The target is Death on curing protein from Micromonosporaceae.

Target sequence: MTRFWPDAEDLLLLLSGSTASRTIVRDGGILFAAAARPHAHLLDGRVYPTPIDRAAALLHAIMVWRPLDMWNASLGWMAADVCLERSGLVLDMPAKERMALTDAMASGEVDSVDEIALRLSPYLGMPA

Starting nanobody binder, numbered sequentially rather than by an antibody scheme: EVQLVESGGGLVQAGGSLRLSCVASGITGDLAFVAWYRQPPGNERDWVATIGKGKTLYADSVKGRFTVSRDNAKNTLYLQMNSLEPEDTATYYCWDIVRQIWGQGTLVTVSS

Folding the sequences together gives this model.
Amino acid sequence: MTRFWPDAEDLLLLLSGSTASRTIVRDGGILFAAAARPHAHLLDGRVYPTPIDRAAALLHAIMVWRPLDMWNASLGWMAADVCLERSGLVLDMPAKERMALTDAMASGEVDSVDEIALRLSPYLGMPA
Amino acid sequence: EVQLVESGGGLVQAGGSLRLSCVASGITGDLAFVAWYRQPPGNERDWVATIGKGKTLYADSVKGRFTVSRDNAKNTLYLQMNSLEPEDTATYYCWDIVRQIWGQGTLVTVSS
Repeated sequence: MTRFWPDAEDLLLLLSGSTASRTIVRDGGILFAAAARPHAHLLDGRVYPTPIDRAAALLHAIMVWRPLDMWNASLGWMAADVCLERSGLVLDMPAKERMALTDAMASGEVDSVDEIALRLSPYLGMPA
Repeated sequence: EVQLVESGGGLVQAGGSLRLSCVASGITGDLAFVAWYRQPPGNERDWVATIGKGKTLYADSVKGRFTVSRDNAKNTLYLQMNSLEPEDTATYYCWDIVRQIWGQGTLVTVSS
């Protein structure tokens, strides 16, 4: 089996079944690009080598490239959660901290996948 | 098998310094996203710092006093703890986030 999560349809399914009755996709090409980003490979291997890097890249793409007309922040965080959970990692990041990082990405204060990944790390510690 | 082993803990007077080590064995490739945690007596584990691919993030309570460094040749992370306070008393653990592996812990006691 070689299908990797996510593809563009996987991202749309995160928004619940109601998205099938109306569409909020602003740019389908950007949606496909965002879904593809964590899977990127160059000659010597994965561009995003850890699950944390992949989730950060996915979150950044959705948040900043805005594939939807609305709810990009919600989609971005749900996608990041699922991406990490599929690798056995639970992101226990409070809504307040998620909002702060969202604002930092929107303003350009944080614009690197490496920095985003690092900021997720305190909330990926061992659960009890 | 991958293992993390902490060392360097002990008894130190307030205001003193200690350097902890976390030695990784059985690792293929670079360590990425390794964190230091501490567990004060009778309390839950608290995050202290994480080193990523080259940068380090610190908890506010230790920022400016603690420094993480890496020696890739020895597969070792260090936690340099300066200006220690009694509140820093805890068992310190290293944690490989991606591999979900804890070390055994090393006890640091800071006396008044």

Every structure and every effect on binding described here comes from computation, not experiment.

What would you expect if T50I+G52V were applied to the binder? Expect weaker binding, likely. The binder's Thr50, in CDR2, lies against target Leu118 and Ser121 and hydrogen-bonds to the serine, while its Gly52 just grazes Leu118. Isoleucine has no hydroxyl for that bond, and valine adds bulk nearby. The design cannot be placed reliably on the target, so either change could be responsible, and the starting binder remains the parent sequence.

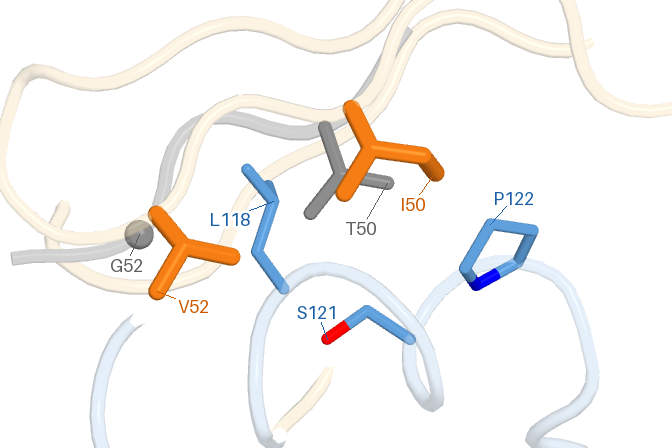
T50I+G52V near target Leu118, Ser121 and Pro122, with old side chains gray, new ones orange and target residues blue. Here and below, any dashes link polar atoms that lie close in one sampled model; some don't hold up in repeat predictions, and the text doesn't count them.

What is the expected affinity change for the L57F+V98A variant? A decrease. The binder's Leu57, in CDR2, rests on target Leu118 and Pro122, and its Val98, in CDR3, on target Thr50 and Pro51. Phenylalanine is larger and flatter than leucine, and alanine has less reach than valine. Either could spoil a nonpolar fit, though no dependable complex emerges to show which.

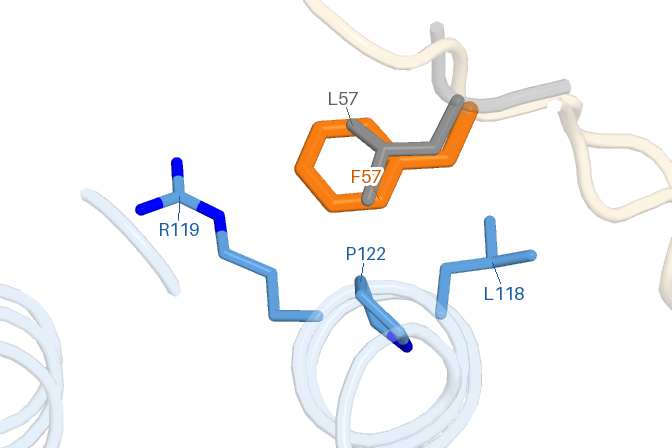
L57F beside target Leu118, Arg119 and Pro122.

Could you say whether T50Y+G52D is a favourable change for binding the target? No, it is predicted to be unfavourable. Tyrosine keeps a hydroxyl at binder position 50, but probably holds it too far out to reproduce the bond to target Ser121. Aspartate brings negative charge near target Leu118 and Asp53. Both explanations are inferences, since the binding geometry is uncertain.

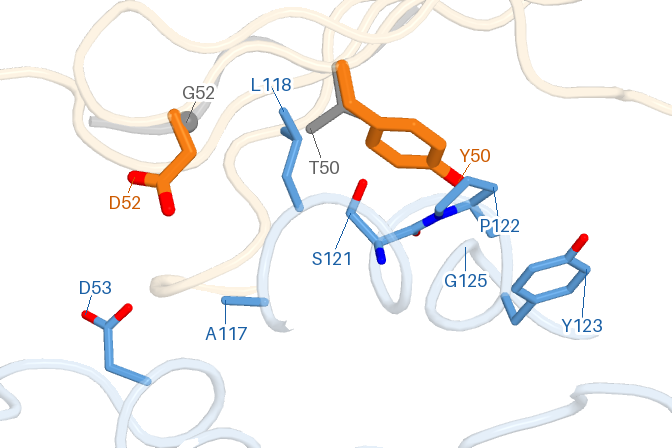
T50Y+G52D overlaid on the parent's pose, near target Asp53, Leu118 and Ser121.

Is the F33T version a better binder than the parent sequence? No, it is predicted to be poorer, and its position on the target is unresolved. The binder's Phe33, in CDR1, covers target Ile52 and Ala117. As this change comes alone, the loss belongs to position 33, where threonine is presumably too small to replace the ring's nonpolar surface.

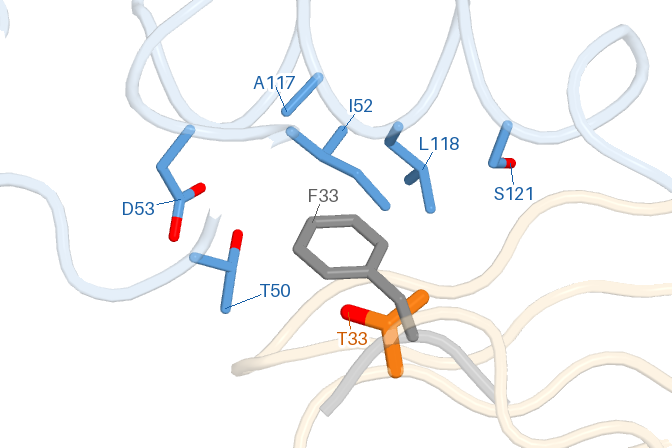
F33T overlaid on the parent's pose, near target Ile52, Asp53 and Ala117.

Is L57S+W95D likely to strengthen binding? No, it is expected to weaken it. The binder's Leu57 meets target Leu118 and Pro122, and its Trp95, in CDR3, meets target Met126. Small polar side chains are poor partners for these greasy residues, and aspartate is costly to strip of water. That may explain the result, although no trustworthy arrangement is found.

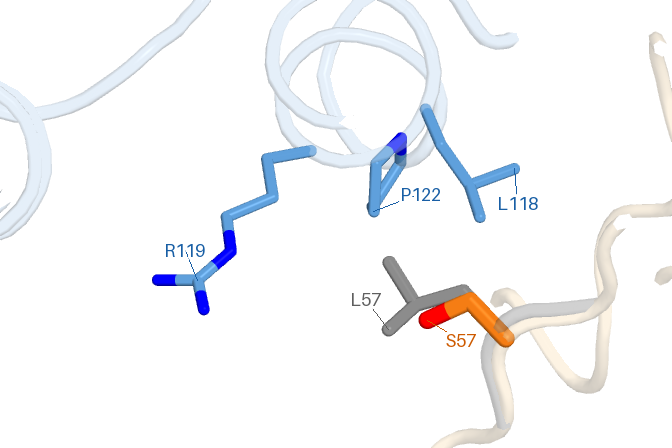
L57S overlaid on the parent's pose, near target Leu118, Arg119 and Pro122.

How is the thermodynamic favourability of binding affected by F33S+K53R? It is predicted to fall sharply, and the design finds no convincing placement. Serine removes the binder's ring from target Ile52 and Ala117. The binder's Lys53, in CDR2, forms salt bridges with target Asp53 and Asp114, and arginine preserves its charge. Given F33T, the missing ring is the likelier cause.

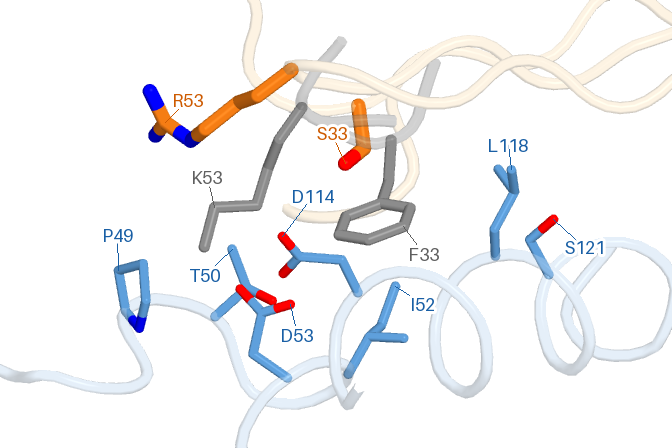
F33S+K53R overlaid on the parent's pose, near target Ile52, Asp53 and Asp114.

What would you expect from applying L57V+I97M? Expect much weaker binding. Valine shortens the binder's reach toward target Leu118 and Pro122. In CDR3, methionine replaces the branched Ile97, which sits against target Ile52 and Leu124, with a more flexible chain. Both changes stay hydrophobic, which suggests that shape matters too, though the modelled complex is too uncertain to confirm it.

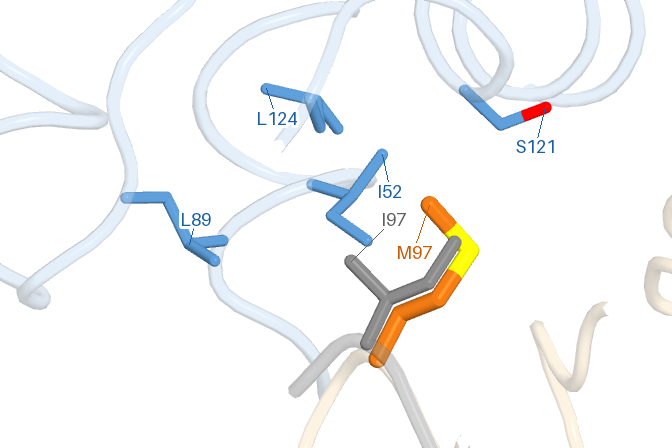
I97M among target Ile52, Leu89, Ser121 and Leu124.

What affinity change is expected for T50F+L57V? A large decrease, with no well-defined complex. Both binder positions normally touch target Leu118. Phenylalanine puts a bulky ring where a small hydroxyl bonded to target Ser121, while valine trims the neighbouring leucine. Disturbing two contacts on the same patch is a plausible cause, but their shares cannot be separated.

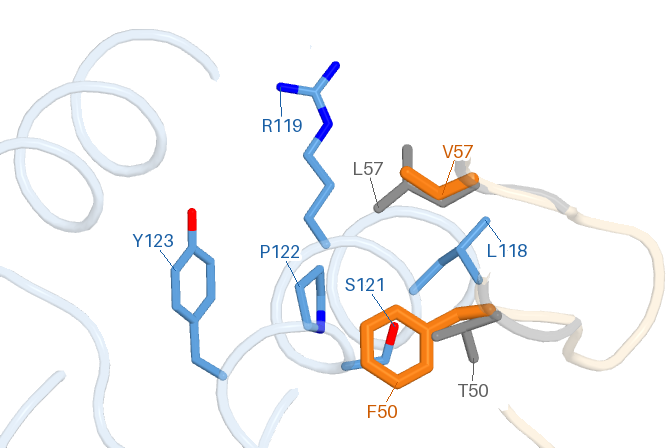
T50F+L57V overlaid on the parent's pose, near target Leu118, Ser121 and Pro122.

Is F33E+T56V a favourable change for binding? No, the prediction is unfavourable. The binder's Thr56, in CDR2, only brushes target Leu118, and valine is similar in size. Glutamate is the more drastic change, replacing the ring over target Ile52 and Ala117 with a negative charge close to target Asp53. It is the natural suspect, though the design's placement is unreliable.

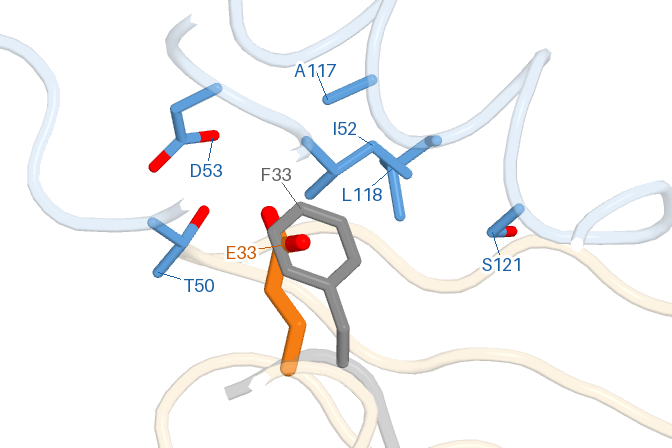
F33E near target Ile52, Asp53 and Ala117.

Does the A32Y+K53R version bind better than the parent sequence? Yes, it is predicted to be far better, and it becomes the new parent sequence. The binder's Arg53 keeps the salt bridge to target Asp53, gives up the one to Asp114 and leans against Pro49. Its Phe33 now touches target Asp53 too. Arginine's broad, flat tip may suit a site offering both an acid and a proline ring. In CDR1, neither Ala32 nor Tyr32 holds a lasting contact, so the contacts explain the large gain only partly, and neither change can take sole credit.

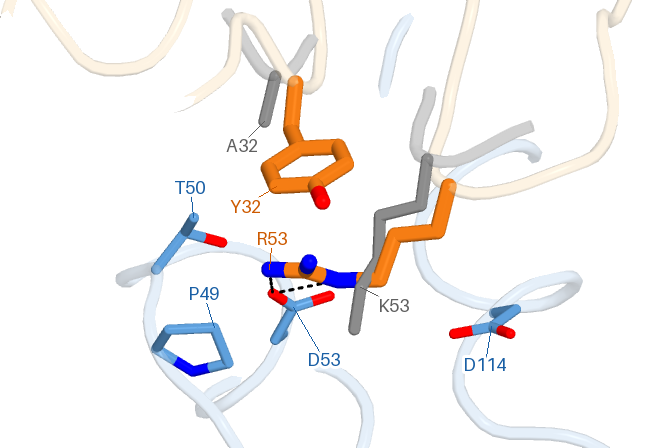
A32Y+K53R near target Pro49, Thr50, Asp53 and Asp114.

Is G52R+W95I likely to strengthen binding? No, the predicted effect is about neutral, so neither change is kept. The binder's Arg52 forms salt bridges with target Asp53 and Asp114 and lies against Ala117, showing that a long side chain can fit here. Its Tyr32 gains contact with target Pro49 and Thr50 and a hydrogen bond to Asp53. However, binder Arg53 loses Pro49 and its salt bridge, and Phe33 loses Asp53. Ile95 merely skims target Gly125, where tryptophan covered Gly125 and Met126. Gains and losses appear to cancel.

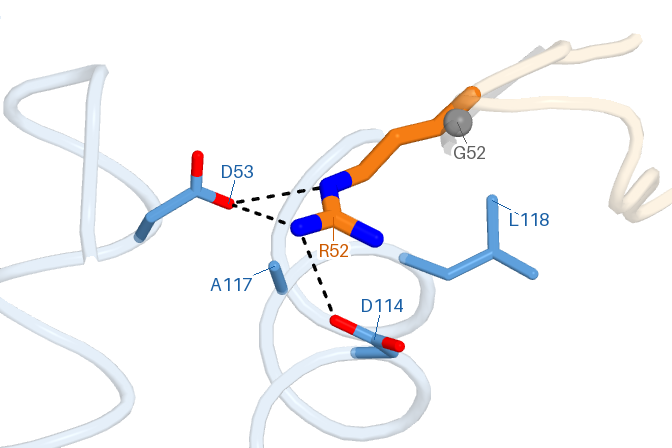
G52R near target Asp53, Asp114, Ala117 and Leu118.

How does G52L+R53M affect the favourability of binding? It is computed to drop steeply. Methionine keeps much of the length of binder Arg53 but cannot form its salt bridge to target Asp53. Leucine, unlike arginine at position 52, offers no replacement charge. Leaving the target's acidic patch without a partner is a likely cause, though no credible complex is available to inspect.

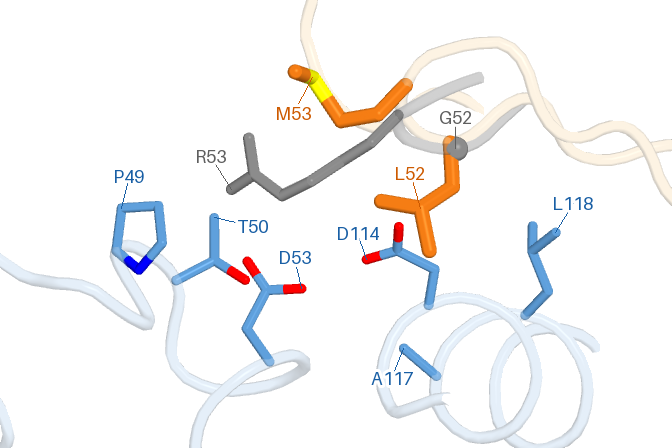
G52L+R53M overlaid on the parent's pose, near target Pro49, Asp53, Asp114 and Leu118.

What would you expect if the binder carried T50E+R53L? Expect much weaker binding here too. Leucine removes the binder's positive charge opposite target Asp53, and glutamate puts a longer, charged side chain where threonine fitted against target Leu118 and Ser121. Both make the binder more negative beside an acidic surface, a reasonable explanation for a design whose orientation remains undetermined.

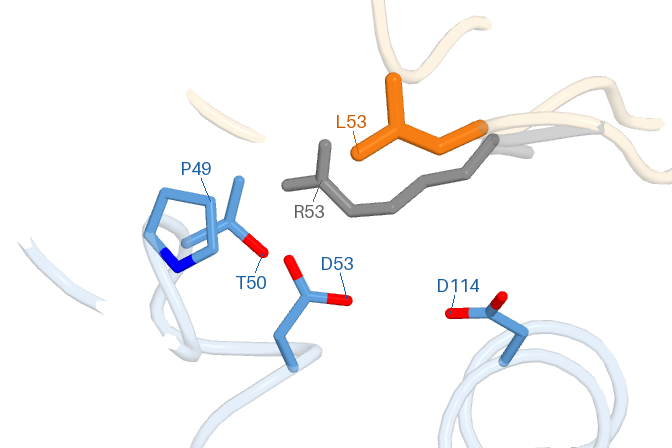
R53L overlaid on the parent's pose, near target Pro49, Asp53 and Asp114.

What is the expected affinity change for T50V+L57F? A decrease. The binder's Val50 touches target Leu118 and Pro122 but loses Ser121 and the hydrogen bond. Its Phe57 keeps Leu118 and Pro122 and adds Arg119. Elsewhere, binder Trp95 gains target Leu124 while Val98 loses Pro51. Valine nearly matches threonine in shape, so the missing hydroxyl may cost more than the extra contacts return, although phenylalanine could also contribute.

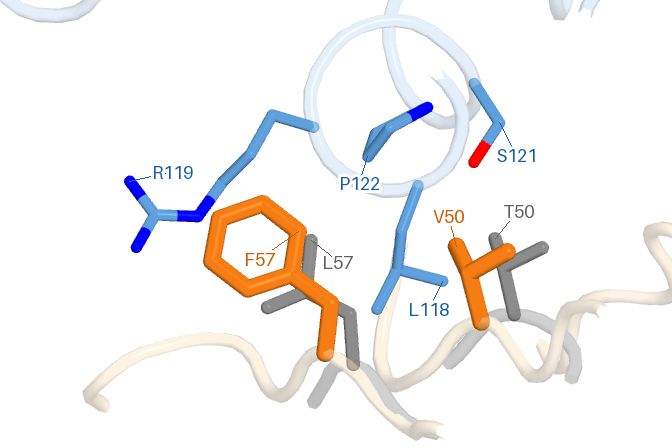
T50V+L57F against target Leu118, Arg119, Ser121 and Pro122.

Could you say whether L57E+W95L favours binding? No, it is predicted to be strongly unfavourable. The binder's Glu57 still touches target Leu118, but loses Pro122 and sits near the like charge of Glu115. Its Leu95 makes no persistent contact, although Gln100 now meets target Gly125 and Met126 and hydrogen-bonds to the latter's backbone. Since the design containing W95I holds level, repulsion and lost nonpolar contact at position 57 look the likelier problem.

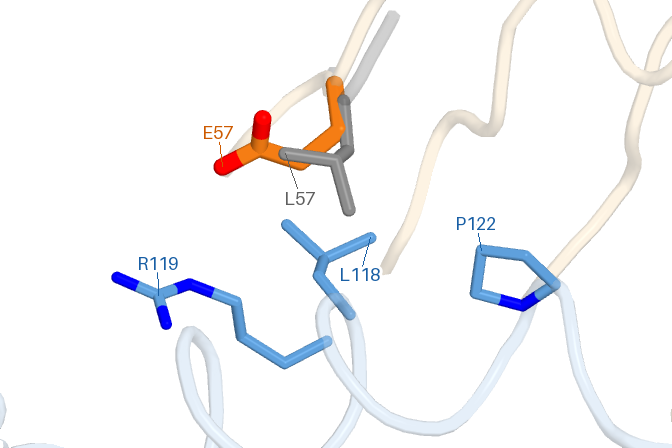
L57E beside target Leu118, Arg119 and Pro122.

Is the K55G+Q100K version a better binder than the parent sequence? Yes, it is predicted to be better, and both changes are carried forward. In the binder's CDR2, Gly55 gives up lysine's salt bridge to target Glu115 and only grazes Leu118. In CDR3, Lys100 does what glutamine did, hydrogen-bonding to the backbone of target Gly88 and resting against Leu89. Binder Tyr32 gains contact with target Thr50. These contacts do not readily explain the improvement. Glycine may relax the loop, or lysine may be a better partner for the backbone oxygen.

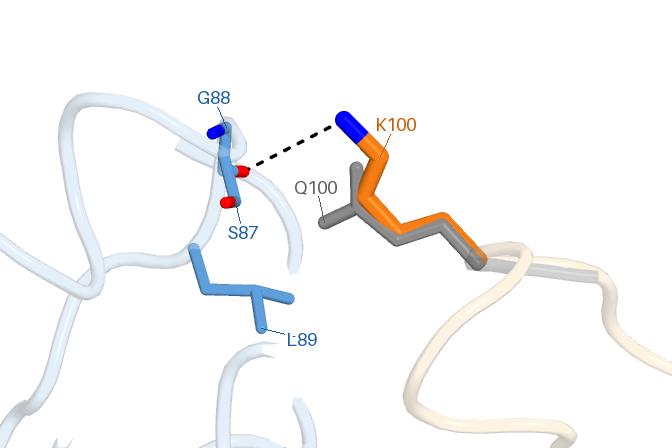
Q100K beside target Ser87, Gly88 and Leu89.

Is T50S+G55D likely to strengthen binding? No, it is predicted to weaken it. The binder's Ser50 retains the hydrogen bond to target Ser121 but, lacking threonine's methyl group, loses the close fit against Leu118 and Ser121. Asp55 touches Leu118, and the binder's backbone at positions 53 and 55 hydrogen-bonds to target Asp114. However, this leaves the two aspartates close together. Repulsion and looser packing probably outweigh the new bonds.

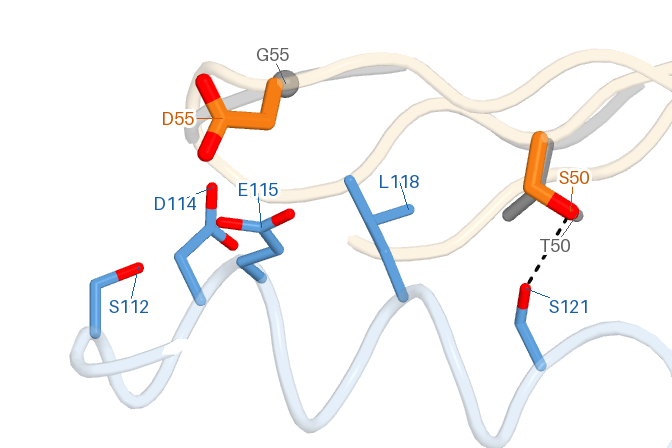
T50S+G55D near target Asp114, Glu115, Leu118 and Ser121.

How is the thermodynamic favourability of binding affected by F33Y? It is predicted to go up, and the change is kept. The binder's Tyr33 preserves the ring's contacts with target Thr50, Ile52, Asp53 and Ala117 and adds a hydrogen bond to Asp53. In the framework, binder Trp102 gains contact with target Met126, while Tyr37 loses its packing against Gly125. This single change earns the credit, most likely because it supplies a hydroxyl for the acid without sacrificing the ring.

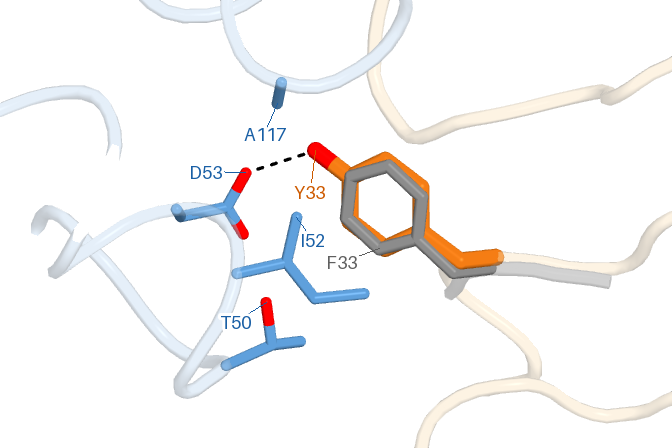
F33Y against target Thr50, Ile52, Asp53 and Ala117.

The best design overall carries A32Y+F33Y+K53R+K55G+Q100K. It is predicted to bind far better than the starting binder, and its interface is modelled with confidence.

Final sequence: EVQLVESGGGLVQAGGSLRLSCVASGITGDLYYVAWYRQPPGNERDWVATIGRGGTLYADSVKGRFTVSRDNAKNTLYLQMNSLEPEDTATYYCWDIVRKIWGQGTLVTVSS

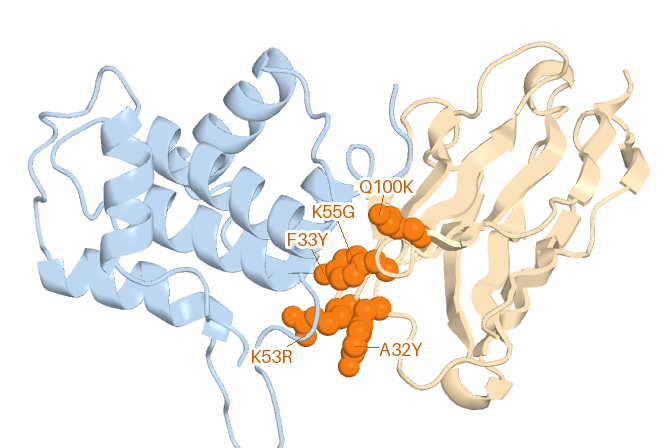
The whole final complex, with the target pale blue, the binder pale orange and side chains that differ from the start as orange spheres.

Against this target, the predictions favour an aromatic ring at binder position 33 over target Ile52 and Ala117, preferably tyrosine, which also bonds to Asp53. They favour a positive charge facing the target's acidic patch: in the final model, binder Arg53 bridges both Asp53 and Asp114 and lies against Pro49, alongside binder Tyr32 on target Pro49 and Thr50.

Around target Leu118, Ser121 and Pro122, they favour the binder's original Thr50, which offers both a hydroxyl and a methyl group, and its nonpolar Leu57. Every design altering either fares worse, though always with a second change present. Binder Trp47 also covers Pro122, and Gly55 nearby does well when paired with Lys100.

Elsewhere, the favoured design keeps nonpolar binder residues in place: Ile97 against target Ile52, Ser121 and Leu124, Val98 against Thr50, Trp95 against Gly125 and Trp102 against Met126. Binder Lys100 bonds to the backbone of target Gly88.

The predictions argue against losing the ring at binder position 33, leaving target Asp53 without a positive partner, and placing acids near target Asp53, Asp114 or Glu115. They also give no automatic reward for a new salt bridge, especially one that displaces an existing contact.